Q: How can a binder cover a site where greasy leucines, valines and tryptophans lie among charged arginines and glutamates? The target is an Immunity protein 63 domain-containing protein from Mycobacteriaceae.

Target sequence: MVDEAQEKTDFEANVQTIVGPALARHGFTLDEIKATDEGGRTGVAVFYRNPACKLQVYWSAREREINCMMAPLDAPNEHGLYDTSRSWHYLNDFVPVPDIPLEELVKQLRAERSNFDSETKWLAWIAMRIDRFYESALAGIRQLNASE

Starting minibinder, 94 residues: GPRPIRYEVLELRLYDEESDEAAFVDFVFVRETGKLAAQVVVLDDGTGVDDIFDANGNLVSREVTGPPAESLNLEIEELARENEEEFVREAAAR

A: It has to bury nonpolar surface while offering partners to the polar groups it takes out of water. The starting design lays its strands across the target's helices and pairs its first strand with a target strand. None of these binders has been made or tested; all structures and binding effects are predictions.

Q: Do E11L and R13A together loosen the binder's hold?

A: Yes, the predicted hold is reduced, so neither is kept. In the binder's first strand, leucine still touches target W122 but gives up glutamate's salt bridges to target R113 and R129 and its hydrogen bond to W125. Alanine retains the backbone pairing with target I66 but loses side-chain contact with I66, S118 and E119. Either substitution could be responsible.

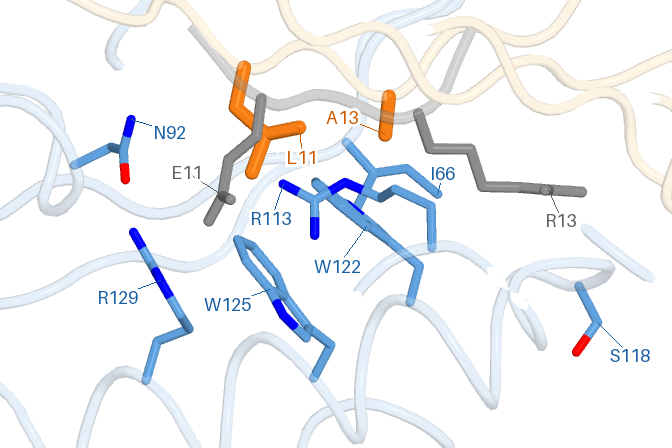
E11L and R13A, with old side chains gray, new ones orange and target residues, including I66, R113, W122 and R129, blue. These views use one predicted model apiece and draw its polar contacts as dashes; the text goes by what most predictions agree on, which may be fewer bonds.

Q: Explain what F24V does to binding.

A: It leaves predicted binding about unchanged. The second-strand phenylalanine rests against target F116, S118 and W122, whereas the smaller valine meets target R113 in a shifted pose. The ring seems dispensable here, though the starting sequence remains the working design.

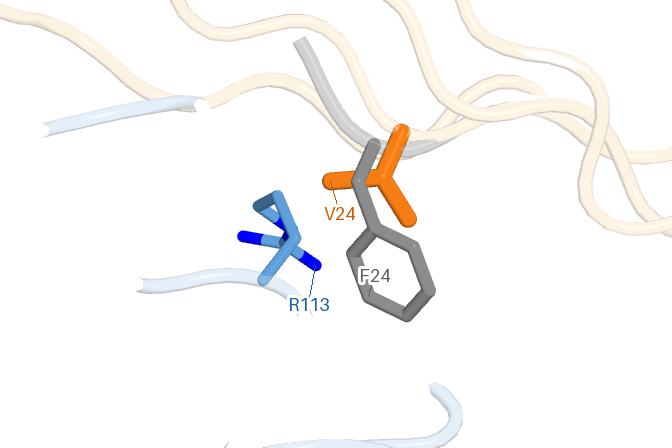
F24V beside target R113, with the old binder laid onto the new pose.

Q: L14D: keep or toss?

A: Either, as modelled binding hardly moves; leucine stays. This first-strand residue only grazes target E63 and R64, and aspartate grazes R64 without forming a salt bridge. The pose shifts, but such a marginal position may tolerate either chemistry.

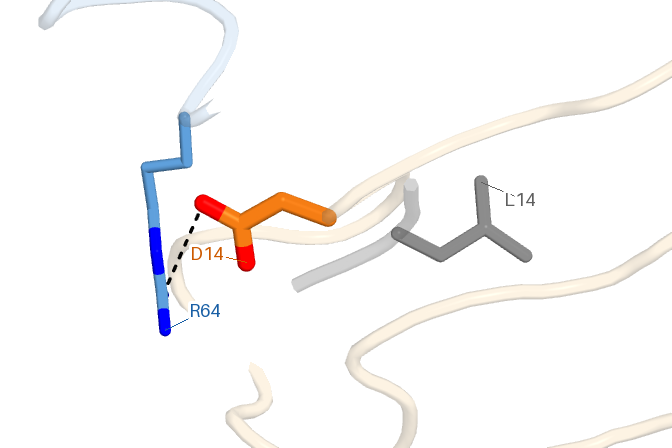
L14D near target R64, with the old binder overlaid on the new pose.

Q: True or false: V49Y changes binding very little.

A: False; predicted binding improves, and V49Y enters the working design. In the fourth strand, valine scarcely reaches target R110, while tyrosine hydrogen-bonds to it through the binder's backbone. The pose shifts and binder E11 loses its bridge to target R129, so the benefit may come from reseating the binder more than from any contact of the ring.

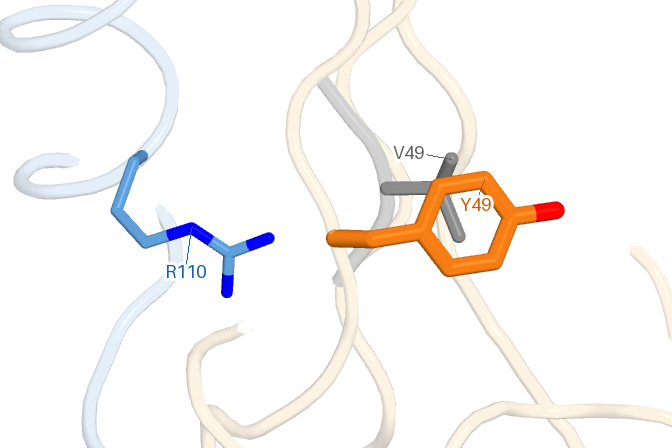
V49Y and target R110, with the old binder superimposed on the new pose.

Q: Does the variant with I5P and F24W bind less well than the working design?

A: No, it is expected to bind about as well, and neither is adopted. Proline brings a binder loop position with no steady contact against target V97. Tryptophan keeps phenylalanine's current target neighbours, R113, F116 and W122, and adds E65. Binder D44 loses its backbone hydrogen bond with target D117.

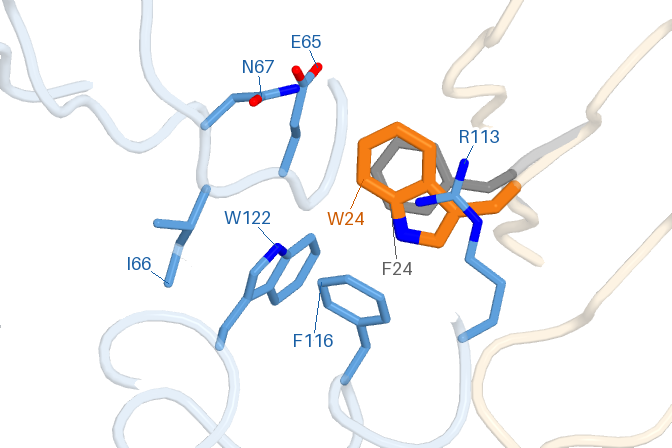
F24W among target residues including E65, R113, F116 and W122.

Q: Do Y15F and I52V weaken the hold?

A: No, the computed hold is much the same, so the working design stands. At the binder's first strand, tyrosine contacts target R62, E63 and R64. Phenylalanine, lacking the hydroxyl, lies against target W59, S60 and R64 through I66 in a shifted pose, and pairs backbones with R64. Binder position 52 only brushes the target with either residue.

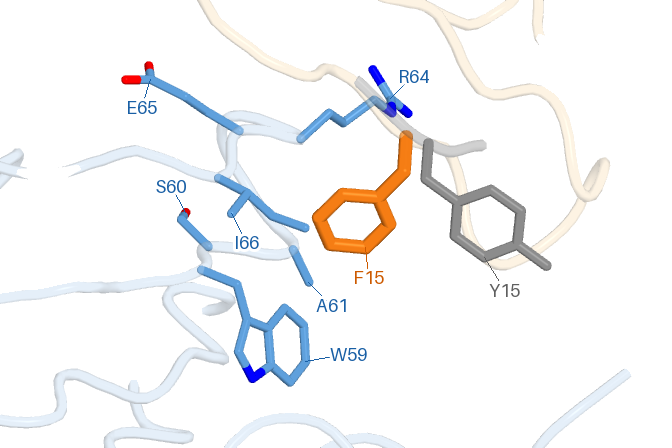
Y15F with target W59, S60, A61 and R64 through I66, the old binder laid onto the new pose.

Q: What does E11S do to binding?

A: It impairs predicted binding and is dropped. In the working design, glutamate hydrogen-bonds to target N92 and forms a salt bridge with target R113. Serine still hydrogen-bonds to that arginine but is short and neutral, which suggests that polarity cannot replace glutamate's charge and reach.

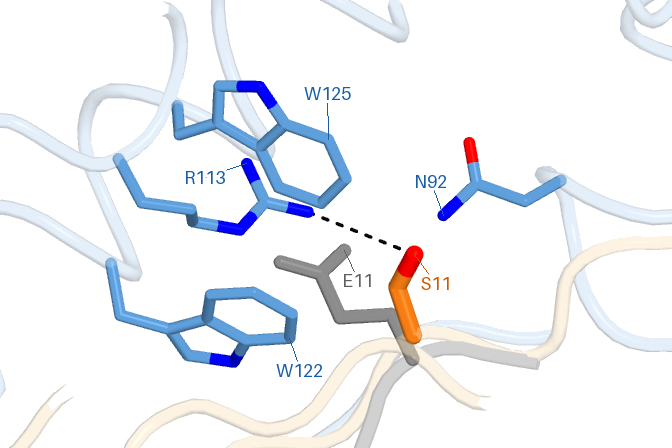
E11S with target N92, R113, W122 and W125, the old binder overlaid on the new pose.

Q: F24W alone: keep or toss?

A: Either; expected binding is similar, and phenylalanine stays. The larger ring again adds target E65, while binder R13 loses contact with target W122. With valine also tolerated earlier, size seems to matter little here.

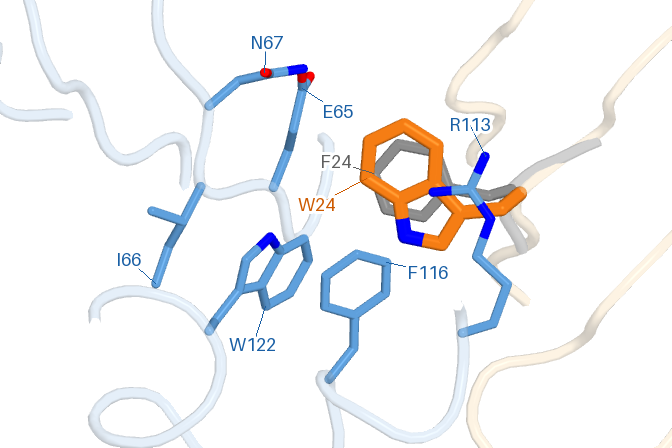
F24W with target E65, I66, N67, R113, F116 and W122.

Q: True or false: V42W makes little difference to binding.

A: True in the predictions, so it is not carried forward. The third-strand valine touches target R113, and tryptophan extends to R110 and F116 as well. Binder E11 and F24 no longer nestle against target R113, so gains and losses may cancel.

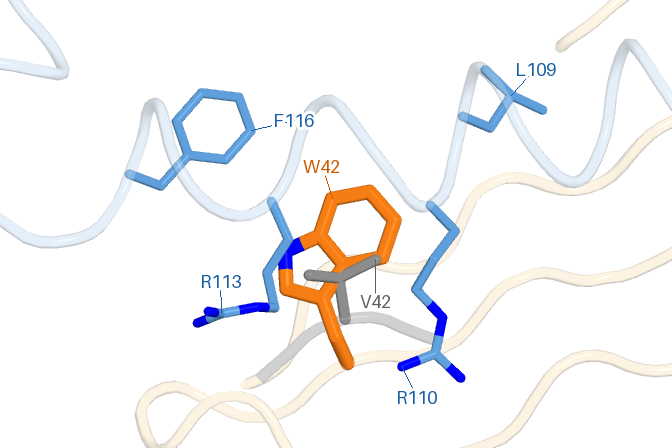
V42W with target L109, R110, R113 and F116.

Q: Does the variant with R6K and D50R bind less well?

A: No, about as well in the model, and the working design is unchanged. Lysine preserves the binder loop's salt bridge to target D99. In the fourth strand, arginine replaces a salt bridge to target R110 with a nearby like charge, which would normally cost something. New contacts from binder I52 to target L102 and V106 might compensate.

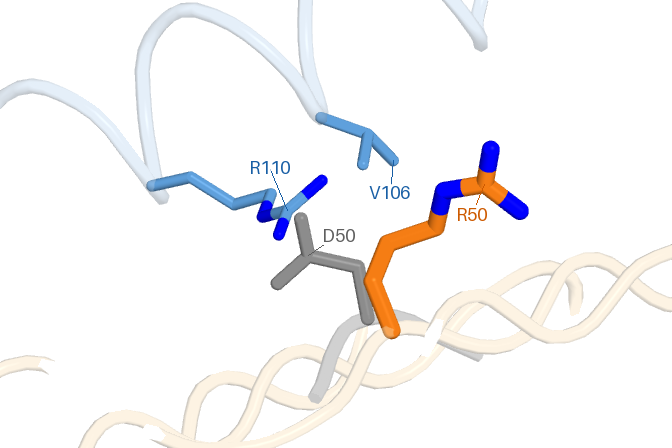
D50R beside target V106 and R110.

Q: Does D44F reduce the binder's grip?

A: Yes, the predicted grip weakens, so aspartate stays. This loop residue has a salt bridge to target R64 and a backbone hydrogen bond with target D117; phenylalanine loses both and merely skims R64. Other variants shed the backbone bond without penalty, making the lost charge the likelier cause.

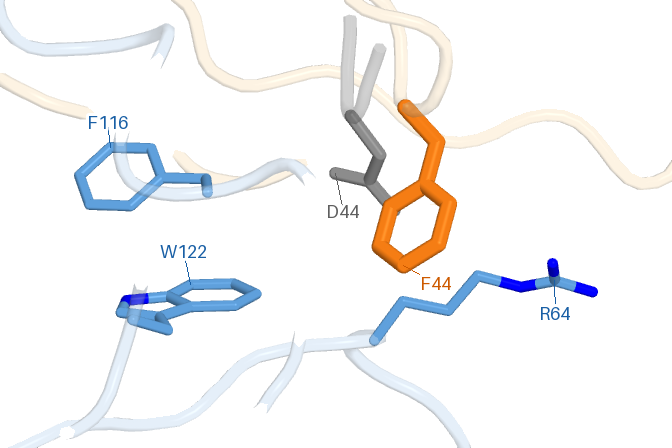
D44F with target R64, F116 and W122.

Q: Explain the effect of I5P alone.

A: Computed binding is essentially unchanged, and isoleucine stays. Proline again gives the loop a nonpolar contact with target V97 that isoleucine lacks, while binder D44 loses its backbone bond. The exchange brings no evident benefit.

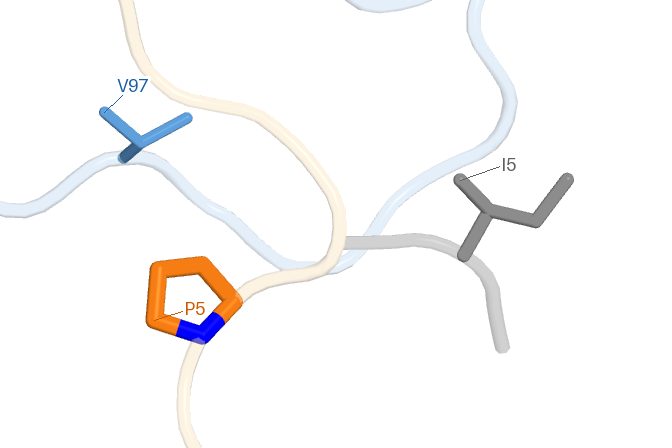
I5P near target V97, with the old binder superimposed on the new pose.

Q: E11F with D26P: keep or toss?

A: Toss; predicted binding is far worse. Phenylalanine finds target L109, F116 and W125 in a shifted pose but forfeits glutamate's bonds to target N92 and R113. Proline touches target L109 as aspartate does, yet lacks a backbone amide hydrogen and may distort the binder's second strand. Their shares of the damage cannot be separated.

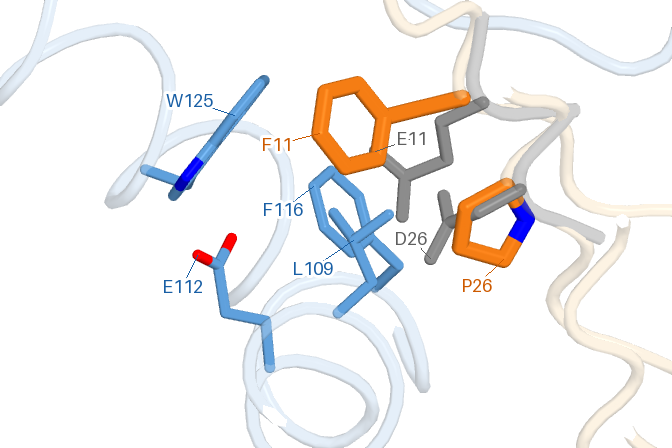
E11F and D26P with target L109, E112, F116 and W125, the old binder laid onto the new pose.

Q: True or false: Y7R with I52Q changes binding very little.

A: True, as modelled, and neither is retained. In the first strand, arginine keeps tyrosine's contact with target L102 but trades L105 for a hydrogen bond to the backbone of target I100. Glutamine settles against target L102, E103 and V106, where isoleucine makes little contact. Long polar side chains can apparently cover this nonpolar patch too.

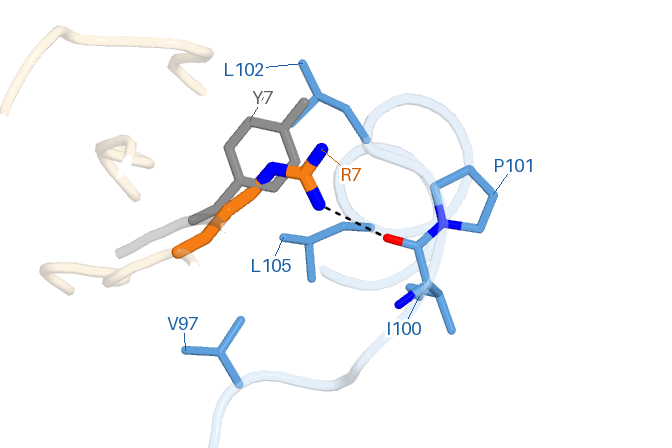
Y7R with target residues including I100, L102 and L105.

Q: Does the Y49W variant bind less well than the working design?

A: No, it is predicted to do about as well, so tyrosine remains. Both make the backbone hydrogen bond to target R110, suggesting that tyrosine's hydroxyl is unnecessary and either large aromatic serves.

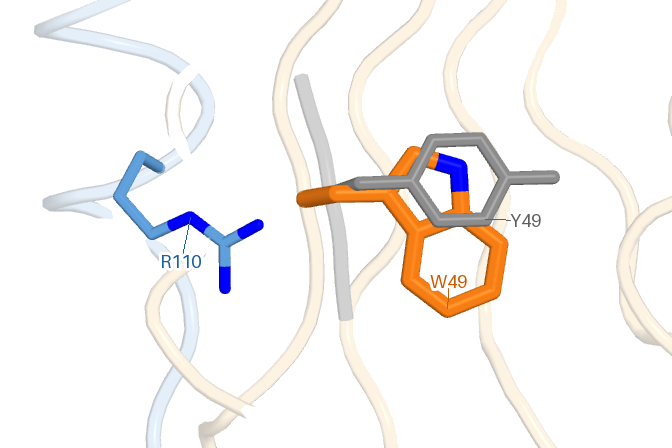
Y49W beside target R110.

Q: Do T65V and N83H reduce the hold?

A: No, the predicted hold becomes firmer, and both join the working design. In the fifth strand, valine stays against target R110 but lacks threonine's hydrogen bond. In the binder's helix, histidine lightly brushes target E65 and Y90, where asparagine has no steady contact. The pose shifts, bringing binder L10 against target Y90 and the backbone of binder E11 into a hydrogen bond with target N67. The local contacts do not explain the gain, and neither substitution can be credited alone.

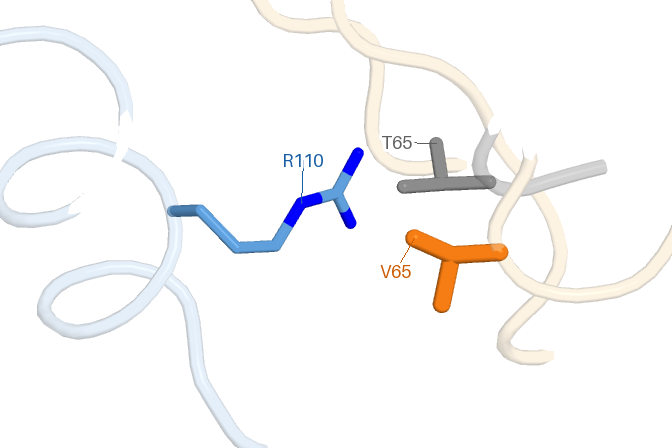
T65V beside target R110.

Q: Which design comes out best overall?

A: The one carrying V49Y, T65V and N83H. It is predicted to bind far better than the start, with a confidently modelled interface.

Its sequence: GPRPIRYEVLELRLYDEESDEAAFVDFVFVRETGKLAAQVVVLDDGTGYDDIFDANGNLVSREVVGPPAESLNLEIEELAREHEEEFVREAAAR

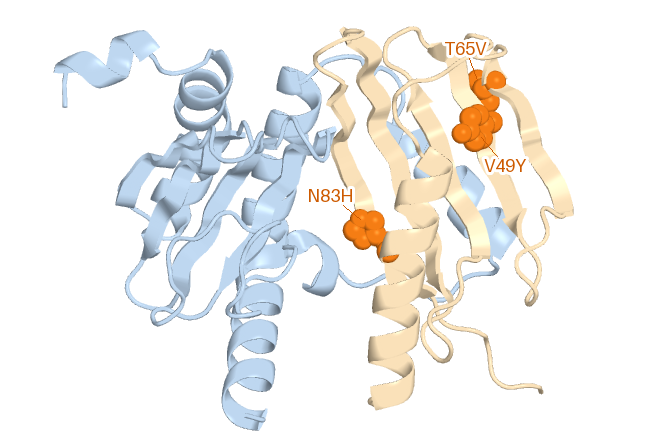
The whole final complex, target pale blue and binder pale orange, with side chains that differ from the start as orange spheres.

Q: What does this target want from a binder?

A: The predictions favor a first strand whose backbone, at binder R13 and Y15, pairs with target I66 and R64. Binder Y7, V9 and V40 supply nonpolar cover for target L102, L105, V106 and L109. Glutamate is favored at binder position 11, bridging target R113 and R129 in the final design, and aspartate is preferred to phenylalanine at 44. Near target R110, the predictions favor a large aromatic at binder position 49, and valine at 65 when accompanied by the helix's H83.

Extra bulk at binder positions 24 and 42 brings no predicted gain. The changes to avoid are neutral replacements for binder E11, a greasy ring in place of binder D44 and, less certainly, proline within the second strand.